User: The target is a DUF7660 domain-containing protein from Gammaproteobacteria.

Target sequence: MLEERILVENKSDLVSLIFSLVKDLRENPEAWQNGDLVSYLEAMAAWVEDMDGYYENTHQAQPECAALNVVADMLMAARVYE

Starting nanobody, numbered sequentially: QWQLVESGGGLVQAGGSLRLSCTASGFTISTFSLGWYRQTAGNEREWVAWISNLYSTNYADSVKGRFTISRDNAKNTVYLQMNSLKPEDTAVYYCAALHIGRMRSPDDAYWGQGTPVTVSS

Predicted complex (target, then binder):
């Protein structure tokens, strides 16, 4: 389970979050509603379409364009990174 | 059966401190964002503090620097530490939990029954 505290304040924390997801998928695949790459990417897109509600309901500022661009860079790079 | 149960409310002098707890049963809080709201008679609920499933926190301006939200996923509990209390903090305090996969409406949140806090001058 993703029970560990993962506050993302820097690149190292983000890397740790990603590896925690990898570990959890390997160890607890039944807990994942979207455990394959296609369904995971589709869910991510759907969540992004609705994300304004999340930030409103949790009283957070909407993400800035720069943060979205970083996510886009990561997604494109991960397809081909060796 | 899903429940959120608040505790720790009571009567305290201005300048004093209280710690509220909110414990979930019937679900685990690890994939939820949780928060505290408060309500006085005749008014709408006012947002107080929020903590995400990744431990990011944010606060209403009226409580910044005085209140701290925290969570302990192993105990299935979220806390509100309230310091430097003022009479205007008097309210019924409610805990809320919102699943990170269903974020479109306040109606999707689970709510507790509330714990009253009275701050006397």
């Amino acid at each position: 389970m993703l029970e560990e505290r993962i506050l993302v304040e820097n690149k190292s924390d983000l890397v740790s979050l990603i590896f925690s997801l990898v570990k959890d998928l390997r160890e607890n695949p039944e807990a994942w509603q979207n455990g394959d790459l296609v369904s995971y990417l589709e869910a991510m897109a759907a969540w992004v379409e609705d994300m304004d509600g999340y930030y409103e309901n949790t009283h957070q500022a909407q993400p800035e364009c720069a943060a979205l661009n970083v996510v886009a860079d990561m997604l494109m790079a991960a397809r081909v990174y060796e | 059966q899903w429940q959120l149960v608040e505790s720790g409310g009571g009567l305290v002098q201005a300048g004093g401190s209280l710690r509220l707890s909110c414990t979930a049963s019937g679900f685990t809080i690890s994939t939820f964002s949780l928060g505290w709201y408060r309500q006085t008679a005749g008014n709408e609920r006012e947002w107080v503090a929020w903590i995400s499933n990744l431990y990011s926190t944010n606060y209403a301006d009226s409580v910044k620097g005085r209140f701290t939200i925290s969570r302990d996923n192993a105990k299935n509990t979220v806390y509100l530490q309230m310091n430097s209390l003022k009479p205007e903090d008097t309210a019924v305090y409610y805990c809320a939990a919102l699943h990170i996969g269903r974020m479109r409406s306040p109606d999707d949140a689970y709510w507790g029954q509330g714990t009253p806090v009275t701050v006397s001058s």

All structures and binding effects here are predictions, with no binder made or measured.

What does the binder mutation S52T do?

Expert: S52, in CDR2, only grazes target Y54. With threonine, predicted binding is stronger, and this becomes the parent sequence. T52 brushes target Y54 and Q60, while binder W50 gains contact with target H59. The added methyl may help settle neighboring side chains.

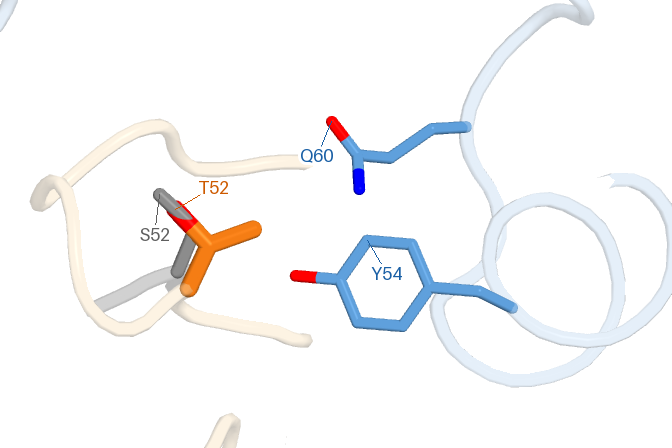
S52T near target Y54 and Q60, with the old side chain gray, the new one orange and target residues blue. The close-ups each come from a single predicted structure, whose polar contacts are dashed; the text follows the consensus of the predictions, so the two can differ.

User: What about L54K?

Expert: L54, in CDR2, rests against target I6 and shares a backbone hydrogen bond with target L7. Lysine ranks far worse and is dropped. No reliable pose emerges, but a charge plausibly suits this nonpolar patch poorly.

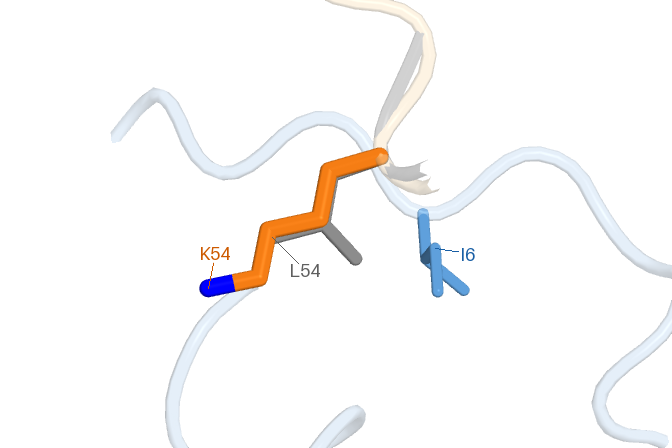
L54K laid onto the parent's pose, beside target I6.

User: And S56Y with I100L?

Expert: S56 in CDR2 skims target L7 and Q60, and the backbone of I100 in CDR3 hydrogen-bonds to target W47. The pair is predicted to diminish binding, so the parent sequence stays. Y56 meets target L7 and bonds to the target V8 backbone, while L100 keeps its bond and reaches target Y54. These added contacts don't explain the loss.

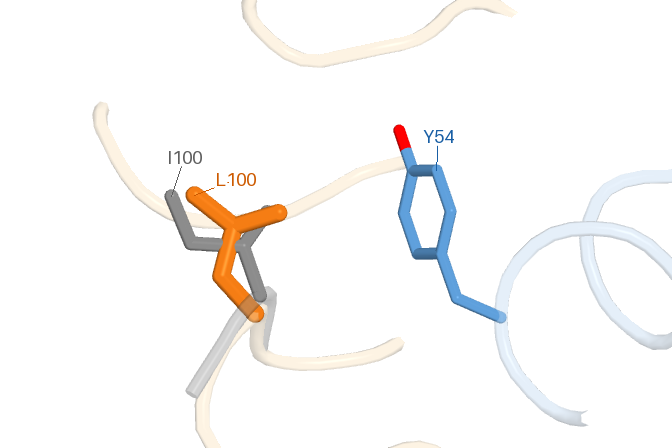
I100L beside target Y54.

User: How do L54D and L98A fare together?

Expert: L54 contacts target I6 and L7, and L98 in CDR3 leans on target N57. Predicted binding is far weaker, and neither is kept. The pose is uncertain, though losing nonpolar contact at either site could be responsible.

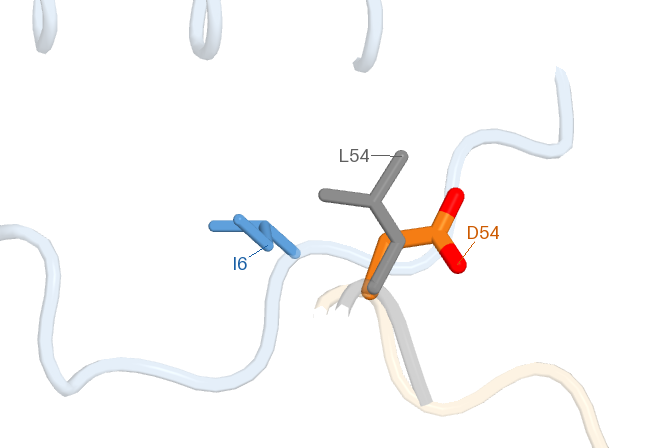
L54D laid onto the parent's pose, beside target I6.

User: What happens with S33A and M103Y?

Expert: S33 in CDR1 hydrogen-bonds to target Y54. M103 in CDR3 lies against target W47, D50 and Y54, its backbone bonded to target N57. This round ranks better, and both mutations carry forward. A33 gives up its bond and binder L98 loses its packing, but Y103 adds target G53 and binder I100 reaches target Y54. Broader coverage of the helical surface may help, though neither mutation can be credited alone.

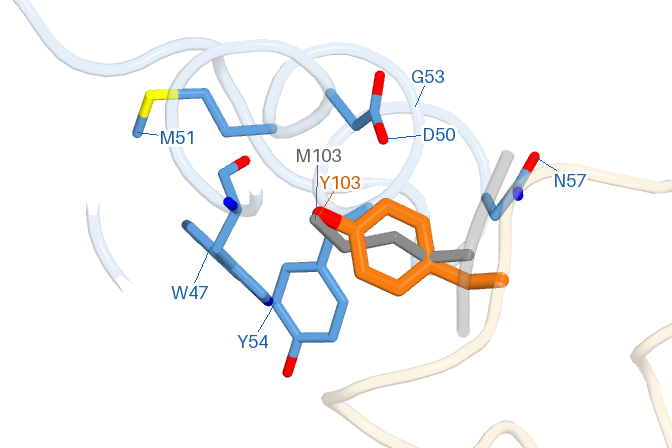
M103Y among target W47, D50, G53 and Y54.

User: What about I100A with Y103A?

Expert: Both side chains touch target Y54, and Y103 also covers target W47, D50 and G53. The variant ranks far worse and is set aside. Backbone hydrogen bonds persist, but of their packing only A103 against target Y54 remains, suggesting that bulk matters at one or both positions.

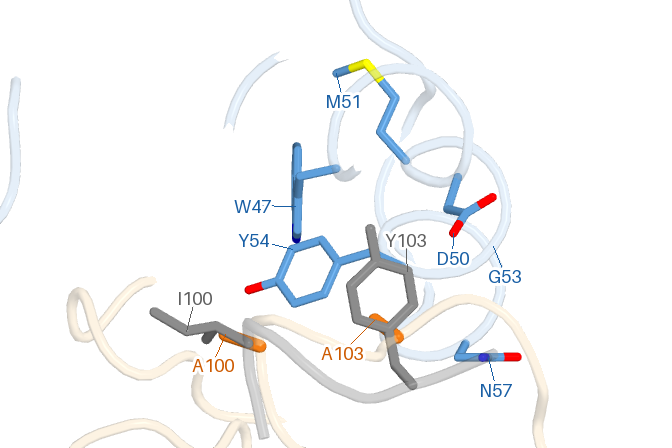
I100A and Y103A near target W47, D50, Y54 and N57.

User: Does A109I change anything?

Expert: A109, in CDR3, has no lasting contact with the target. Isoleucine is predicted to boost binding and joins the parent sequence. It makes no steady contact either, while binder Y103 gains target M51 and binder I100 loses target Y54. The effect may be indirect, through the loop's shape.

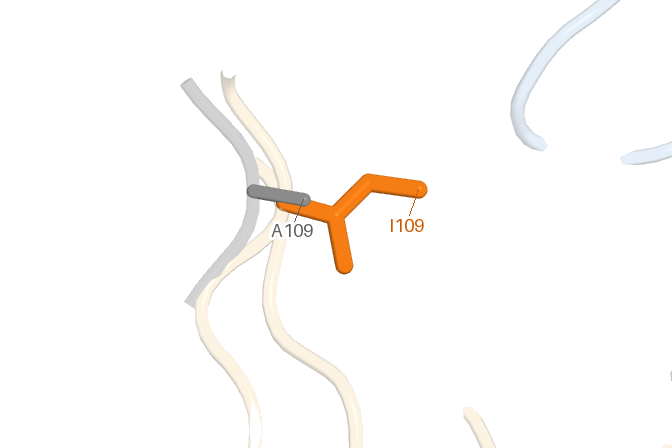
A109I, with no target residue close enough to draw.

User: How about S56H with Y103I?

Expert: S56 lightly touches target L7 and Q60. Y103 spans target W47, D50, M51, G53 and Y54, with hydrogen bonds to target W47 and N57. Predicted binding is stronger, so both are kept. H56 settles against target L7. I103 covers less surface but forms a backbone-to-backbone bond with target Y54, and binder L98 returns to target N57. A closer fit of either loop could account for the gain.

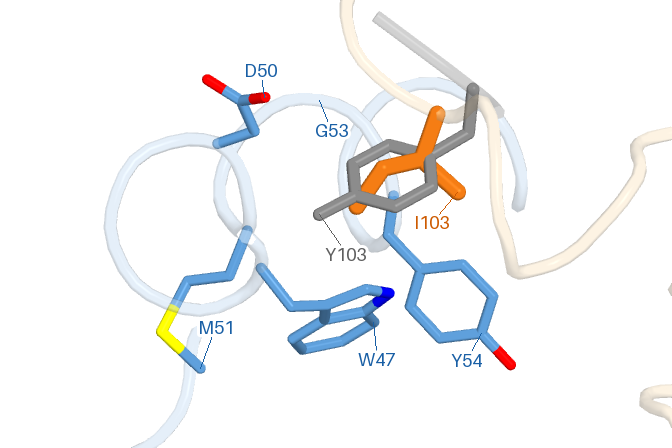
Y103I among target W47, D50, M51 and Y54.

User: And L98I?

Expert: L98 sits against target N57. Its isomer ranks worse, so leucine stays. I98 retains that contact and binder Y55 gains target L7, but binder I103 loses its backbone bonds to target Y54 and N57. Branching nearer the backbone may displace CDR3.

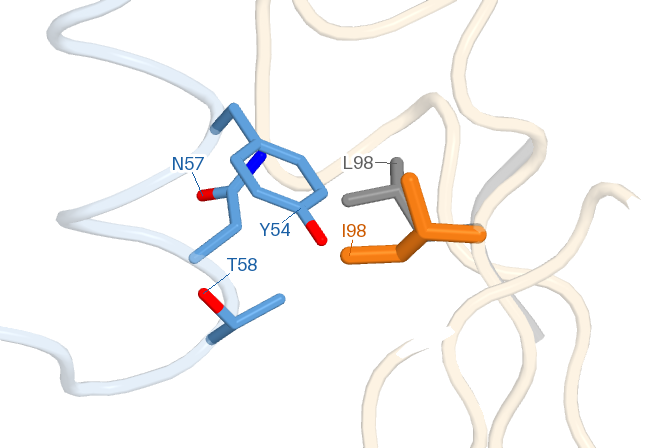
L98I near target Y54, N57 and T58.

User: What does L54R do?

Expert: In this parent sequence, L54 only brushes target I6, L7 and L17. Arginine is predicted to diminish binding and is discarded. Yet R54 presses on target I6 and pairs backbones with target L7, and binder H56 bonds to target Q60. The cost of placing a charge among nonpolar residues may outweigh those gains.

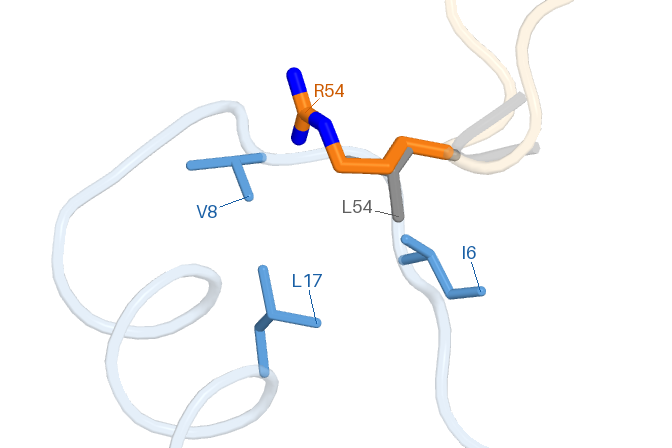
L54R near target I6, V8 and L17.

User: What about I103A?

Expert: I103 covers target W47, D50 and Y54, with backbone bonds to target Y54 and N57. Predicted binding is about unchanged, and the parent sequence keeps isoleucine. A103 preserves both bonds and still touches target Y54, so the backbone may matter most here. That hints that I100A drove the earlier double-alanine loss, although that round had a different parent.

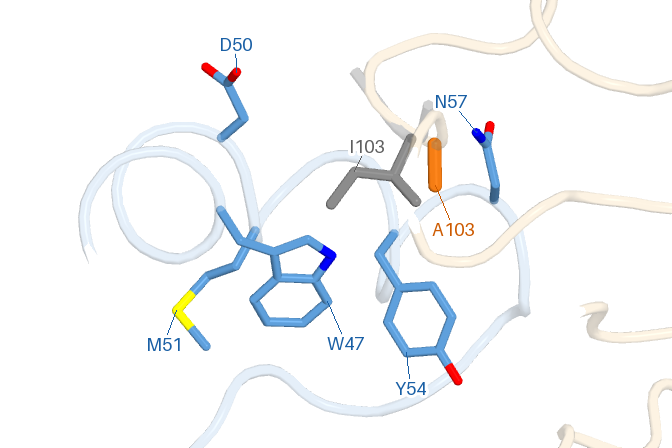
I103A among target W47, D50, Y54 and N57.

User: How does L54E fare?

Expert: L54 sits loosely by target I6, L7 and L17. With glutamate, predicted binding is weaker, so leucine remains. E54 grazes target R5, I6 and L7, while binder L98 and I103 lose their contacts with target N57. Charge of either sign seems unwelcome.

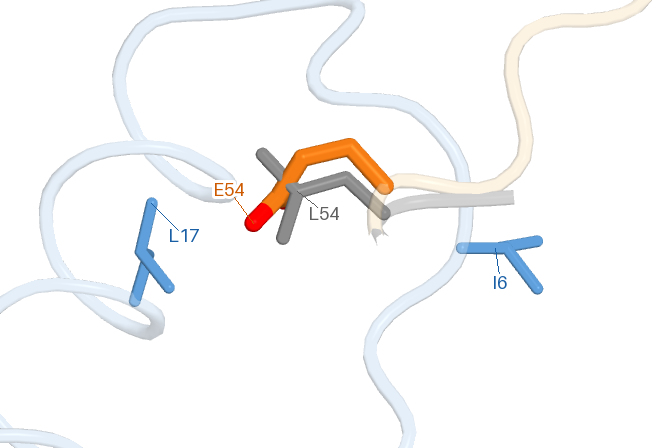
L54E near target I6 and L17.

User: And Y55P with I109H?

Expert: Y55 in CDR2 lies against target R5, and I109 now rests on target N57. Together the mutations rank far worse and are dropped. Both contacts survive and P55 adds target L7, but binder L98 loses its packing and binder I103 both backbone bonds. Proline's rigidity or histidine's polarity could be shifting the loops.

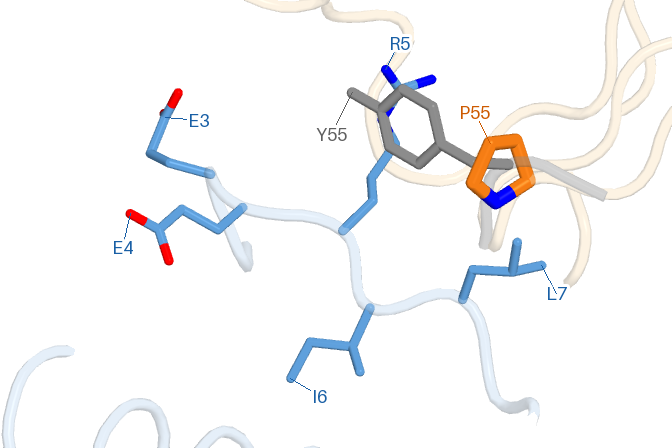
Y55P beside target residues E3 through L7.

User: What do H56Y and R104P do?

Expert: H56 contacts target L7, and R104 in CDR3 forms a salt bridge with target D50. The pair is predicted to diminish binding sharply, leaving the parent sequence as it is. Y56 keeps its contact and bonds to the target V8 backbone, but P104 has no steady partner and binder I103 loses both backbone bonds. Proline is a plausible cause, though Y56 also appears in an earlier unfavorable pair.

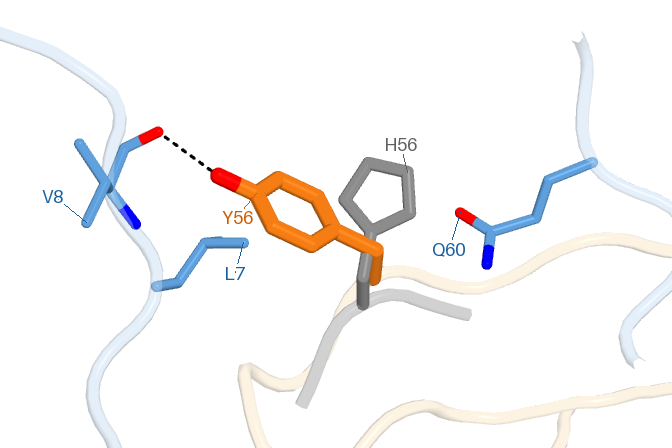
H56Y near target L7, V8 and Q60.

User: How about W50D with Y55D?

Expert: W50 in CDR2 covers target N57 and T58 and bonds to the former's backbone, while Y55 leans on target R5. This variant ranks worse and is not kept. Binder D55 forms a salt bridge with target R5, and binder D50 and W47 hydrogen-bond to target H59. However, binder positions 50, 98 and 103 all lose contacts with target N57, which may cost more than the new polar pairs provide.

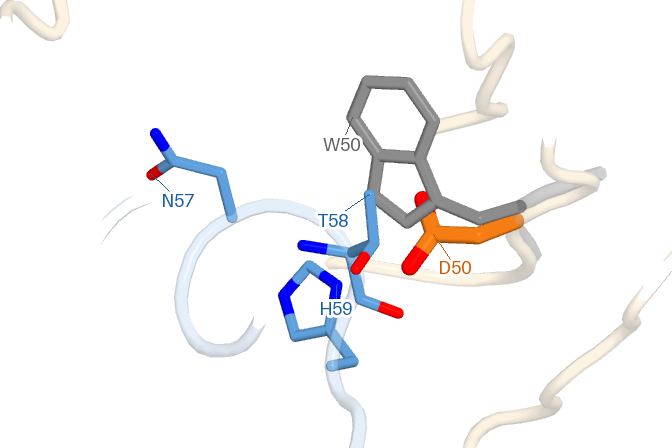
W50D near target N57, T58 and H59.

User: What does L54K do in the current parent sequence?

Expert: L54 makes only glancing contact with target I6, L7 and L17. Predicted binding is again far weaker, and leucine stays. K54 still skims target I6 and L7, so contacts say little about the size of the drop. Its direction fits a dislike of charge here.

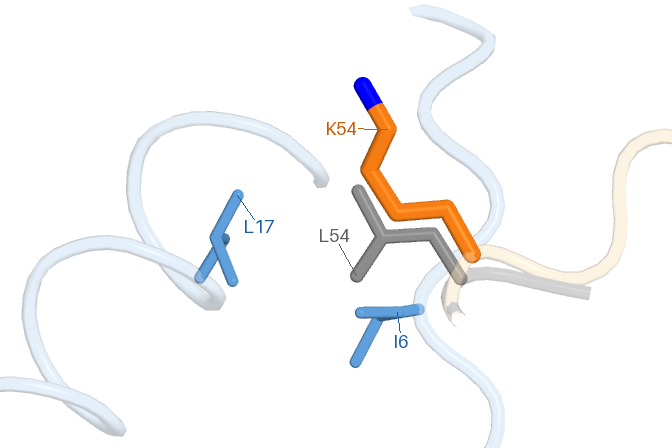
L54K near target I6 and L17.

User: And T52W with H56M?

Expert: T52 just reaches target Y54 and Q60, and H56 rests on target L7. The combination ranks far worse and is rejected. There is no dependable pose to interpret. Tryptophan may be too large for the site, but its effect cannot be separated from methionine's.

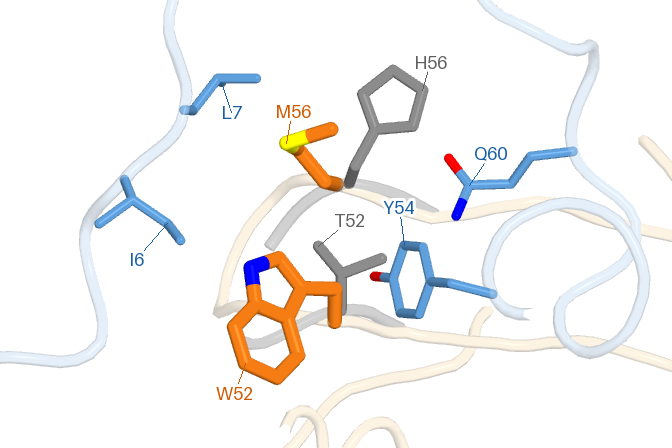
T52W and H56M with target I6, L7, Y54 and Q60.

User: Which design ranks best overall, and what does this target want?

Expert: The best carries S33A, S52T, S56H, M103I and A109I, and its predicted binding is far stronger than the start's, with a confidently modelled interface.

Its sequence: QWQLVESGGGLVQAGGSLRLSCTASGFTISTFALGWYRQTAGNEREWVAWITNLYHTNYADSVKGRFTISRDNAKNTVYLQMNSLKPEDTAVYYCAALHIGRIRSPDDIYWGQGTPVTVSS

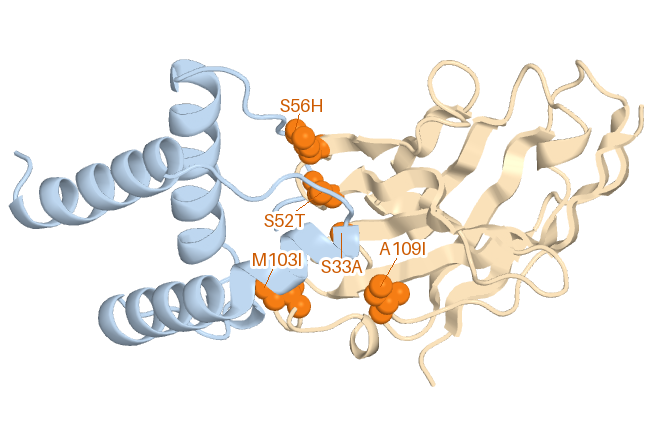
The whole final complex, target pale blue and binder pale orange, with side chains that differ from the start as orange spheres.

The predictions favor a CDR3 whose backbone hydrogen-bonds to the target's helical surface: binder I100 to target W47, binder I103 to target Y54 and N57, and binder S105 to target N57. They also favor nonpolar L98 and I109 against target N57, and positive R104 opposite target D50. Binder position 103 tolerates alanine, while isoleucine looks safest at 100.

In the binder's CDR2, the preferred pattern is aromatic W50 on target N57 and T58, small T52, nonpolar L54, aromatic Y55 on target R5, and H56 on target L7. Binder N58 and framework W47 hold target H59. Several of these preferences rest only on paired mutations.

The predictions argue against charge at binder position 54 and isoleucine at 98 and, less certainly, against proline at 55 or 104 and bulk at 52. They give little reason to seek extra contacts at the expense of the CDR3 backbone bonds.